Client: How does a small protein grip a surface crowded with positively charged, flexible lysines and arginines, with a few aromatic rings among them? The target is bacterial translation initiation factor IF-3, and the binder is a helical minibinder of 63 residues.

Target: MRRPRRGFPDRRHENEPRINHRIRKSPVRLIGAEGEQVGVVPIEEARSRAQEAGLDLVEVGANADPPVVKIMDWGKVKFERDKKAKESKKKATTIEVKEVKYRPTIDDHDFDIKTKRAERFLKEGKKVKVTIFFRYRQLRRPELGVQILDKVTQELSHIAIVESRSGLEGRQMVMILAPQSMAKPGQERAAAS

Starting binder: MSVIERLLEIDDDEEVINFIDYIEEYIDDELAEKLADIFFDGDVDAEEFVSKAIKEYREWRRR

Predicted structure:
Amino acid sequence: MRRPRRGFPDRRHENEPRINHRIRKSPVRLIGAEGEQVGVVPIEEARSRAQEAGLDLVEVGANADPPVVKIMDWGKVKFERDKKAKESKKKATTIEVKEVKYRPTIDDHDFDIKTKRAERFLKEGKKVKVTIFFRYRQLRRPELGVQILDKVTQELSHIAIVESRSGLEGRQMVMILAPQSMAKPGQERAAAS
Amino acid sequence: MSVIERLLEIDDDEEVINFIDYIEEYIDDELAEKLADIFFDGDVDAEEFVSKAIKEYREWRRR
Repeated sequence: MRRPRRGFPDRRHENEPRINHRIRKSPVRLIGAEGEQVGVVPIEEARSRAQEAGLDLVEVGANADPPVVKIMDWGKVKFERDKKAKESKKKATTIEVKEVKYRPTIDDHDFDIKTKRAERFLKEGKKVKVTIFFRYRQLRRPELGVQILDKVTQELSHIAIVESRSGLEGRQMVMILAPQSMAKPGQERAAAS
Repeated sequence: MSVIERLLEIDDDEEVINFIDYIEEYIDDELAEKLADIFFDGDVDAEEFVSKAIKEYREWRRR
């Protein structure tokens, strides 16, 4: 039997459970949405039951023989799991970093709104990650991102220092701003252009 | 692969942008702009984007 791609061609799913049509083994031990043990059934019956319930079929016990699958709303379960993981990671951080995202083609009104948001975070003693994300067609105009980073730096120079700044890497440019109160002795303020 | 299945495979912010480009190219320009607004205006991460984008796509499809 030929497996699709050896190694890690799709790293996004390396540690994720198989769902729906990605479950290839048959038969499987099926657990219903309410936790009921349905028993060992062909994979086609398990898929049919999940479809009738309007839910997903999720492989929860890949190492079992037969593998264990459960009917559930995977989108909801994944969202709650990923939210908890992020909250735990944020609680471990002693210095809070807030992200503000800009389009390369941001207009003046939205620029002012976003930059005032960044200003508020800095005044609260938080670092700000300024990220500019490029759509495919915008990648030919990296100077648009540079102009935004320069303008943000200029407008926030009275309360912030530039801790780091990247060029275009993949789809994004990143700049980290720190409150001026975190500046080391002798560190210069962000320069006006 | 369905639009919902593509959304459920998104893991990071670059994949969000790639998905928005996919919607613009193959589905609908106005939907792509709404999805971009969700991502940028809310400063949401990829996981929150996916949750909101599923709801937005389902509403769009019903029209």

Consultant: Those long side chains offer both charged tips for salt bridges and hydrocarbon stems for packing. Every structure and outcome we discuss is computed rather than measured. Each mutant is compared with the baseline, the best design so far.

Client: What does D13H/E24K/E33K do?

Consultant: Predicted affinity decreases sharply. In the baseline, binder Glu24 on helix 2 pairs with target Arg135 and Arg137, and binder Glu33 on helix 3 with target Arg103 and Arg135. Binder Asp13 touches target Phe133, near the target's like-charged Glu99. The mutant cannot be placed reliably. Lysines facing arginines may repel, but no change is isolated.

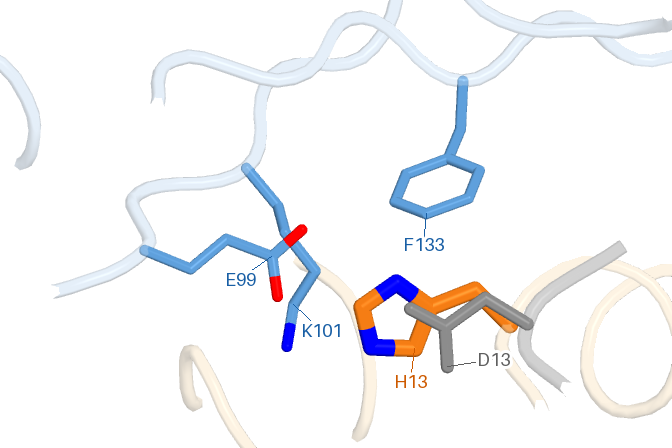
D13H near target Glu99, Lys101 and Phe133, with the old side chain gray, the new one orange and target residues blue. Each close-up shows one of several predicted models, with close polar atoms joined by dashes; some don't hold up in repeat predictions, and the text doesn't count them.

Client: And E14D/E33K/D37N?

Consultant: Predicted affinity is essentially unchanged, so the baseline stays. On binder helix 2, Asp14 keeps its contact with target Arg171 and adds a hydrogen bond to neighboring Gln172. Binder Lys33 loses the glutamate's salt bridges, while Asn37 holds target Arg103 by a hydrogen bond instead of a charge pair. Those bridges may be dispensable, or the new contact may compensate.

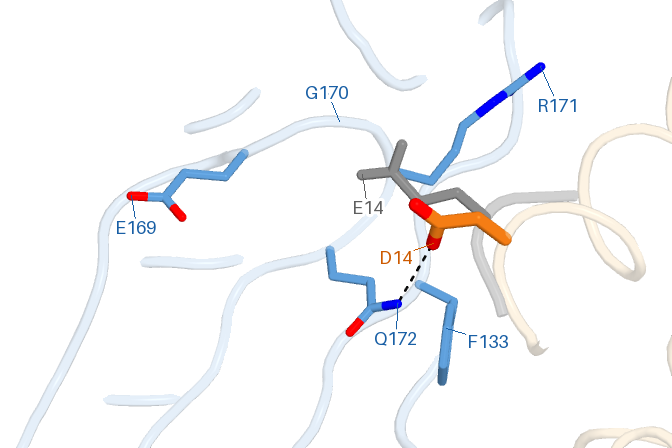
E14D beside target Gly170, Arg171 and Gln172.

Client: What about F39W alone?

Consultant: It is predicted to bind far more tightly and becomes the baseline. Like the phenylalanine, Trp39 on binder helix 3 lies against target Lys101 and Phe133, and it gains a backbone hydrogen bond to that lysine. The larger ring probably covers this patch better, outweighing contacts lost by binder Asp43 and Glu47.

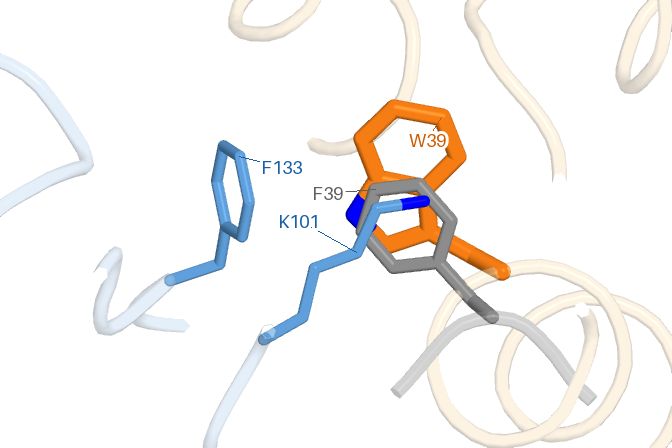
F39W with target Lys101 and Phe133.

Client: How does E5M/F40Q/R58H fare?

Consultant: The calculation strongly disfavors it. Phe40 on binder helix 3 nestles among target Lys101, Tyr102, Arg103 and Phe133; glutamine retains only Arg103 and a backbone hydrogen bond to target Lys114. On binder helix 4, His58 loses the arginine's bridge to target Asp56, while position 5 has no stable contact either way. The binder shifts, and lost aromatic packing is a plausible contributor.

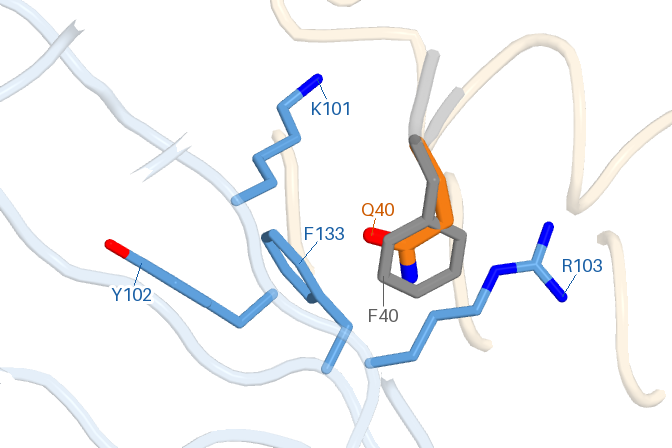
F40Q among target Lys101, Tyr102, Arg103 and Phe133.

Client: What happens with F40Y?

Consultant: This mutant is predicted to bind more weakly. Binder Tyr40 keeps the phenylalanine's contacts and adds a hydrogen bond to the backbone of target Phe133, so the contacts don't explain the decline. Perhaps stripping water from the hydroxyl costs more than the bond returns.

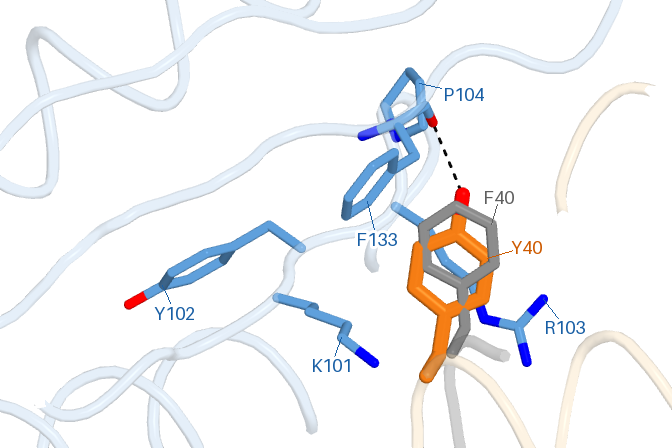
F40Y with target Lys101, Tyr102, Arg103, Pro104 and Phe133.

Client: And I17V/W39A/I54L?

Consultant: It is predicted to impair binding severely, leaving no dependable bound arrangement. Ile17 on binder helix 2 normally touches target Phe133, Arg135 and Arg171, whereas Ile54 on binder helix 4 has no lasting target contact. Shortening Ile17 while removing the binder's Trp39 ring probably strips much of the cover from target Phe133.

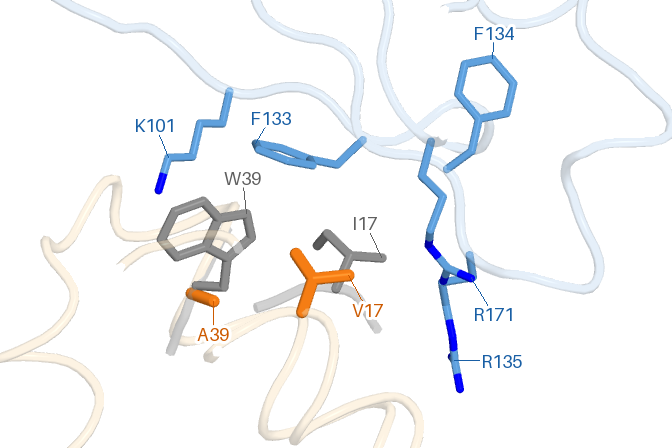
I17V/W39A near target Lys101, Phe133, Arg135 and Arg171.

Client: What comes of E9Y/E24Y/D43Q?

Consultant: A large decrease in predicted affinity, with the binder's placement uncertain. Glu9 on binder helix 1 has no regular partner in this baseline, but Glu24 bridges to target Arg135 and Arg137, and the binder's loop residue Asp43 to target Arg117. Removing three acids plausibly weakens attraction to this basic surface.

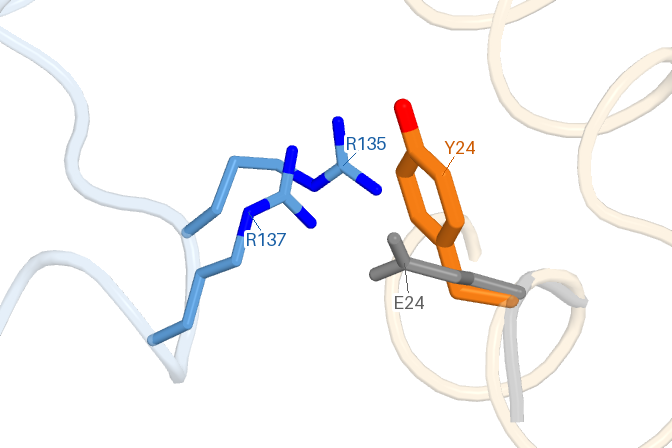
E24Y, overlaid on the baseline pose, beside target Arg135 and Arg137.

Client: How about W39E?

Consultant: It is heavily disfavored by the calculation, and no trustworthy complex emerges. Glutamate could in principle pair with target Lys101, but it lacks the broad ring that rests on that lysine and on target Phe133. This single change suggests that binder position 39 needs packing surface more than charge.

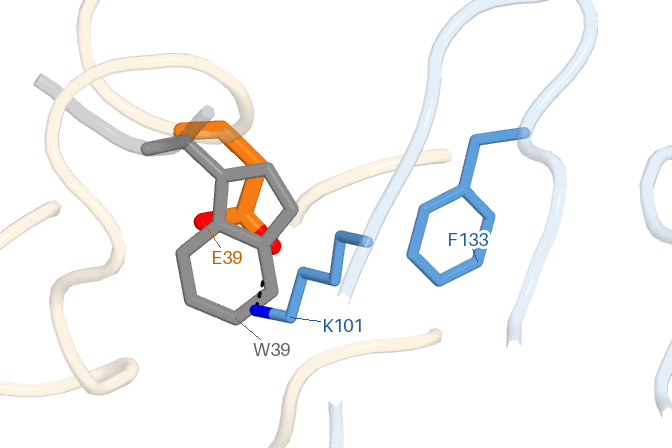
W39E next to target Lys101 and Phe133.

Client: What does L8Y/D11E/N18I give?

Consultant: Predicted affinity increases, and all three changes enter the baseline. On binder helix 1, Leu8 only grazes target Ile19, whereas Tyr8 rests against target Gly75, Lys76 and Phe79 in a shifted pose. Binder loop residue 11 goes from no stable contact to brushing target Lys78 and Lys86. On binder helix 2, Ile18 exchanges a hydrogen bond with target Arg171 for packing. Added nonpolar contact may explain the gain, though the credit cannot be divided.

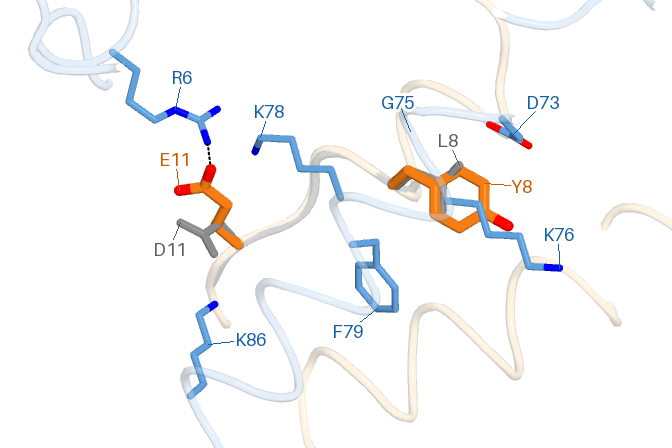
L8Y/D11E, with the old binder overlaid on the new pose, near target Gly75, Lys76, Lys78, Phe79 and Lys86.

Client: And E24I/D37E/E47I?

Consultant: The mutant is predicted to bind more weakly. Binder Ile24 touches target Arg135 but forfeits the bridges to it and Arg137, and binder Glu37 scarcely meets target Arg103, the aspartate's partner. On binder helix 4, Ile47 still lies against target Phe79, Lys83 and Lys86, without the bridge to Lys86. Packing seems a poor substitute for these charge pairs, even with new bridges elsewhere.

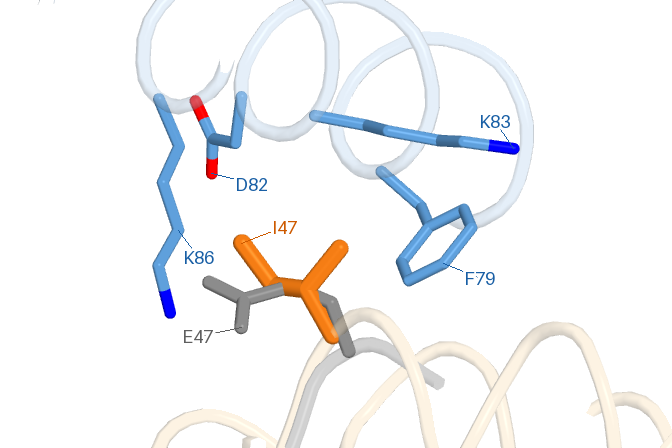
E47I with target Phe79, Asp82, Lys83 and Lys86.

Client: Where does D21N/E24H/E47Y land?

Consultant: Far below the baseline in predicted affinity, with no reliable pose. Asp21 on binder helix 2 ordinarily bridges target Arg135 and Arg171 and hydrogen-bonds to the backbone of target Tyr136. Asparagine keeps its size but not its charge. The binder's Glu24 and Glu47 charges vanish too, so the damage may be cumulative.

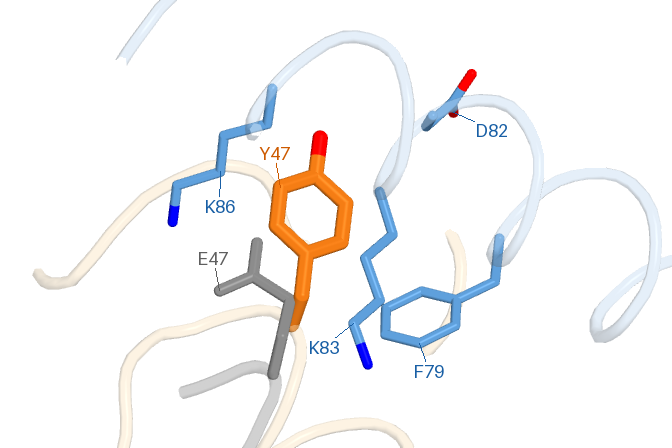
E47Y beside target Phe79, Asp82, Lys83 and Lys86.

Client: What is the effect of I20G?

Consultant: It is predicted to impair binding. Ile20 on binder helix 2 leans on target Arg135, which glycine hardly reaches. The binder moves, losing packing against target Gly170, Arg171 and Tyr136. The isoleucine may brace this region, and glycine may also loosen the helix.

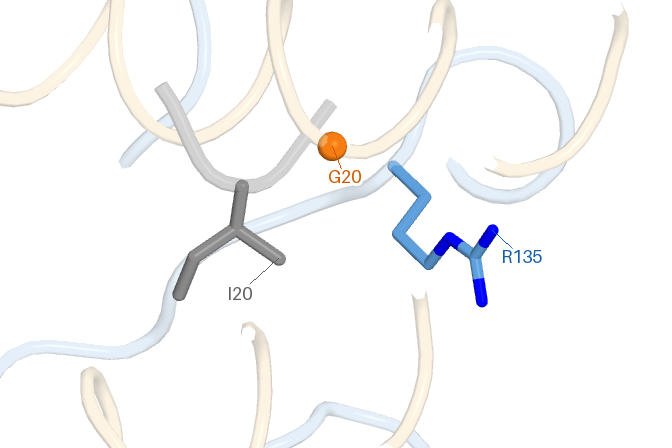
I20G next to target Arg135.

Client: And Y8H/E14Q/D21Q?

Consultant: Predicted affinity drops steeply, and the model cannot settle on a complex. Binder Tyr8 gives way to a smaller, more polar ring, Glu14 loses its charge beside target Gly170 and Arg171, and binder Gln21 cannot form the aspartate's salt bridges. Losing Asp21 is again a suspect, though not an isolated one.

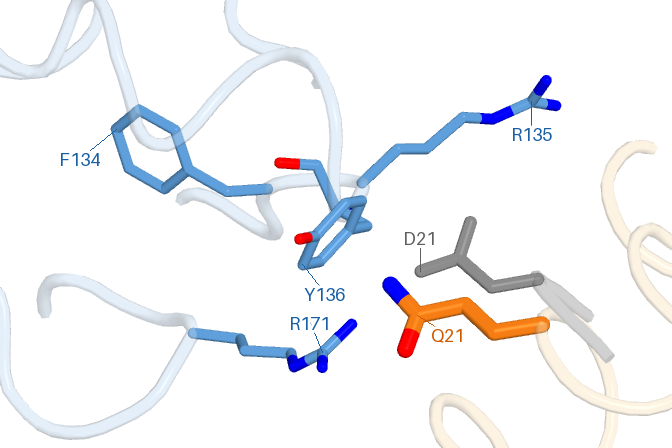
D21Q among target Phe134, Arg135, Tyr136 and Arg171.

Client: How does E14L/E33D/V50S compare?

Consultant: It is predicted to bind much more weakly. Binder Leu14 keeps contact with target Arg171 but not Gly170, and the binder's shorter Asp33 no longer bridges to target Arg135. On binder helix 4, Ser50 gives up the valine's contact with target Phe79. The pose shifts and bridges to target Lys114 and Lys86 disappear, so several losses probably add up.

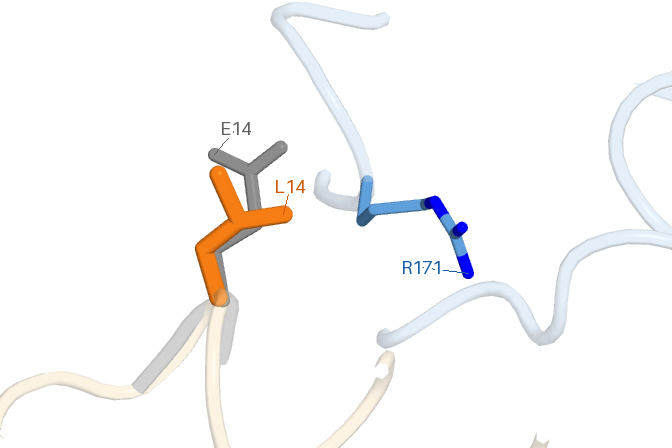
E14L near target Arg171, with the old binder overlaid on the new pose.

Client: What about D21W/E33D/D45E?

Consultant: The calculation disfavors it by a wide margin and yields no credible placement. Tryptophan puts a bulky neutral ring where binder Asp21 engages two target arginines, which seems a poor match. The other changes keep their charge but alter reach, possibly disturbing the bridges from binder Glu33 and loop residue Asp45 to target Arg135 and Lys90, respectively.

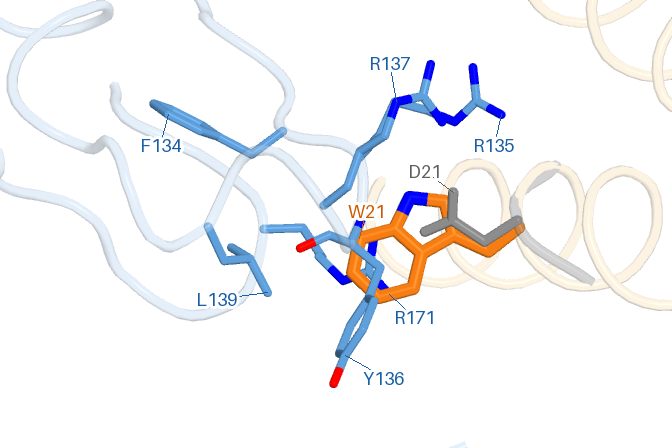
D21W, overlaid on the baseline pose, near target Arg135, Tyr136, Arg137 and Arg171.

Client: And A36V?

Consultant: Predicted affinity decreases. At this spot on binder helix 3, both alanine and valine only skim target Arg103 and Arg135, so direct contacts explain little. The pose shifts and binder Asp41 loses its bridge to target Lys114, perhaps because branched valine fits the helix less comfortably.

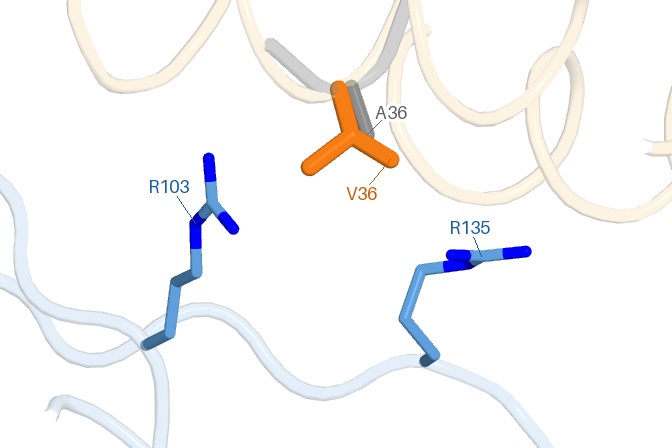
A36V with target Arg103 and Arg135.

Client: Which design comes out best overall?

Consultant: The one carrying L8Y/D11E/N18I/F39W. It is predicted to bind far more tightly than the start, with a confidently modelled interface.

Its sequence is: MSVIERLYEIEDDEEVIIFIDYIEEYIDDELAEKLADIWFDGDVDAEEFVSKAIKEYREWRRR

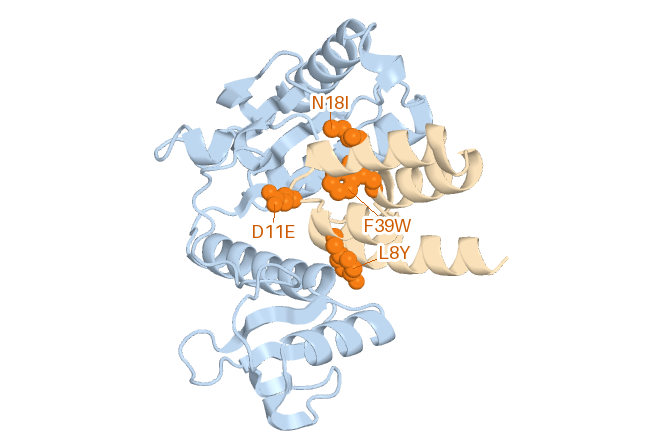
The whole final complex, with the target pale blue, the binder pale orange and side chains that differ from the start as orange spheres.

Client: So what does this target want from a binder?

Consultant: The predictions favor aromatic packing surrounded by acids. The clearest evidence is for tryptophan at binder position 39 and phenylalanine at 40, both against target Lys101 and Phe133, along with the binder's isoleucine at 20 and small alanine at 36.

Less certainly, since the changes come in groups, they favor binder Tyr8 and Val50 against target Phe79, and binder Ile17 and Ile18 along target Arg135 and Arg171. They likewise favor binder Asp21 and Glu24 facing the target's Arg135, Arg137 and Arg171 cluster, and binder Glu47 facing target Lys86. The binder's acids at 33 and 37 look more negotiable.

The calculation disfavors removing the ring at binder position 39, adding polarity at 40, glycine at 20, valine at 36, and combinations that strip the negative charge from 21 or 24.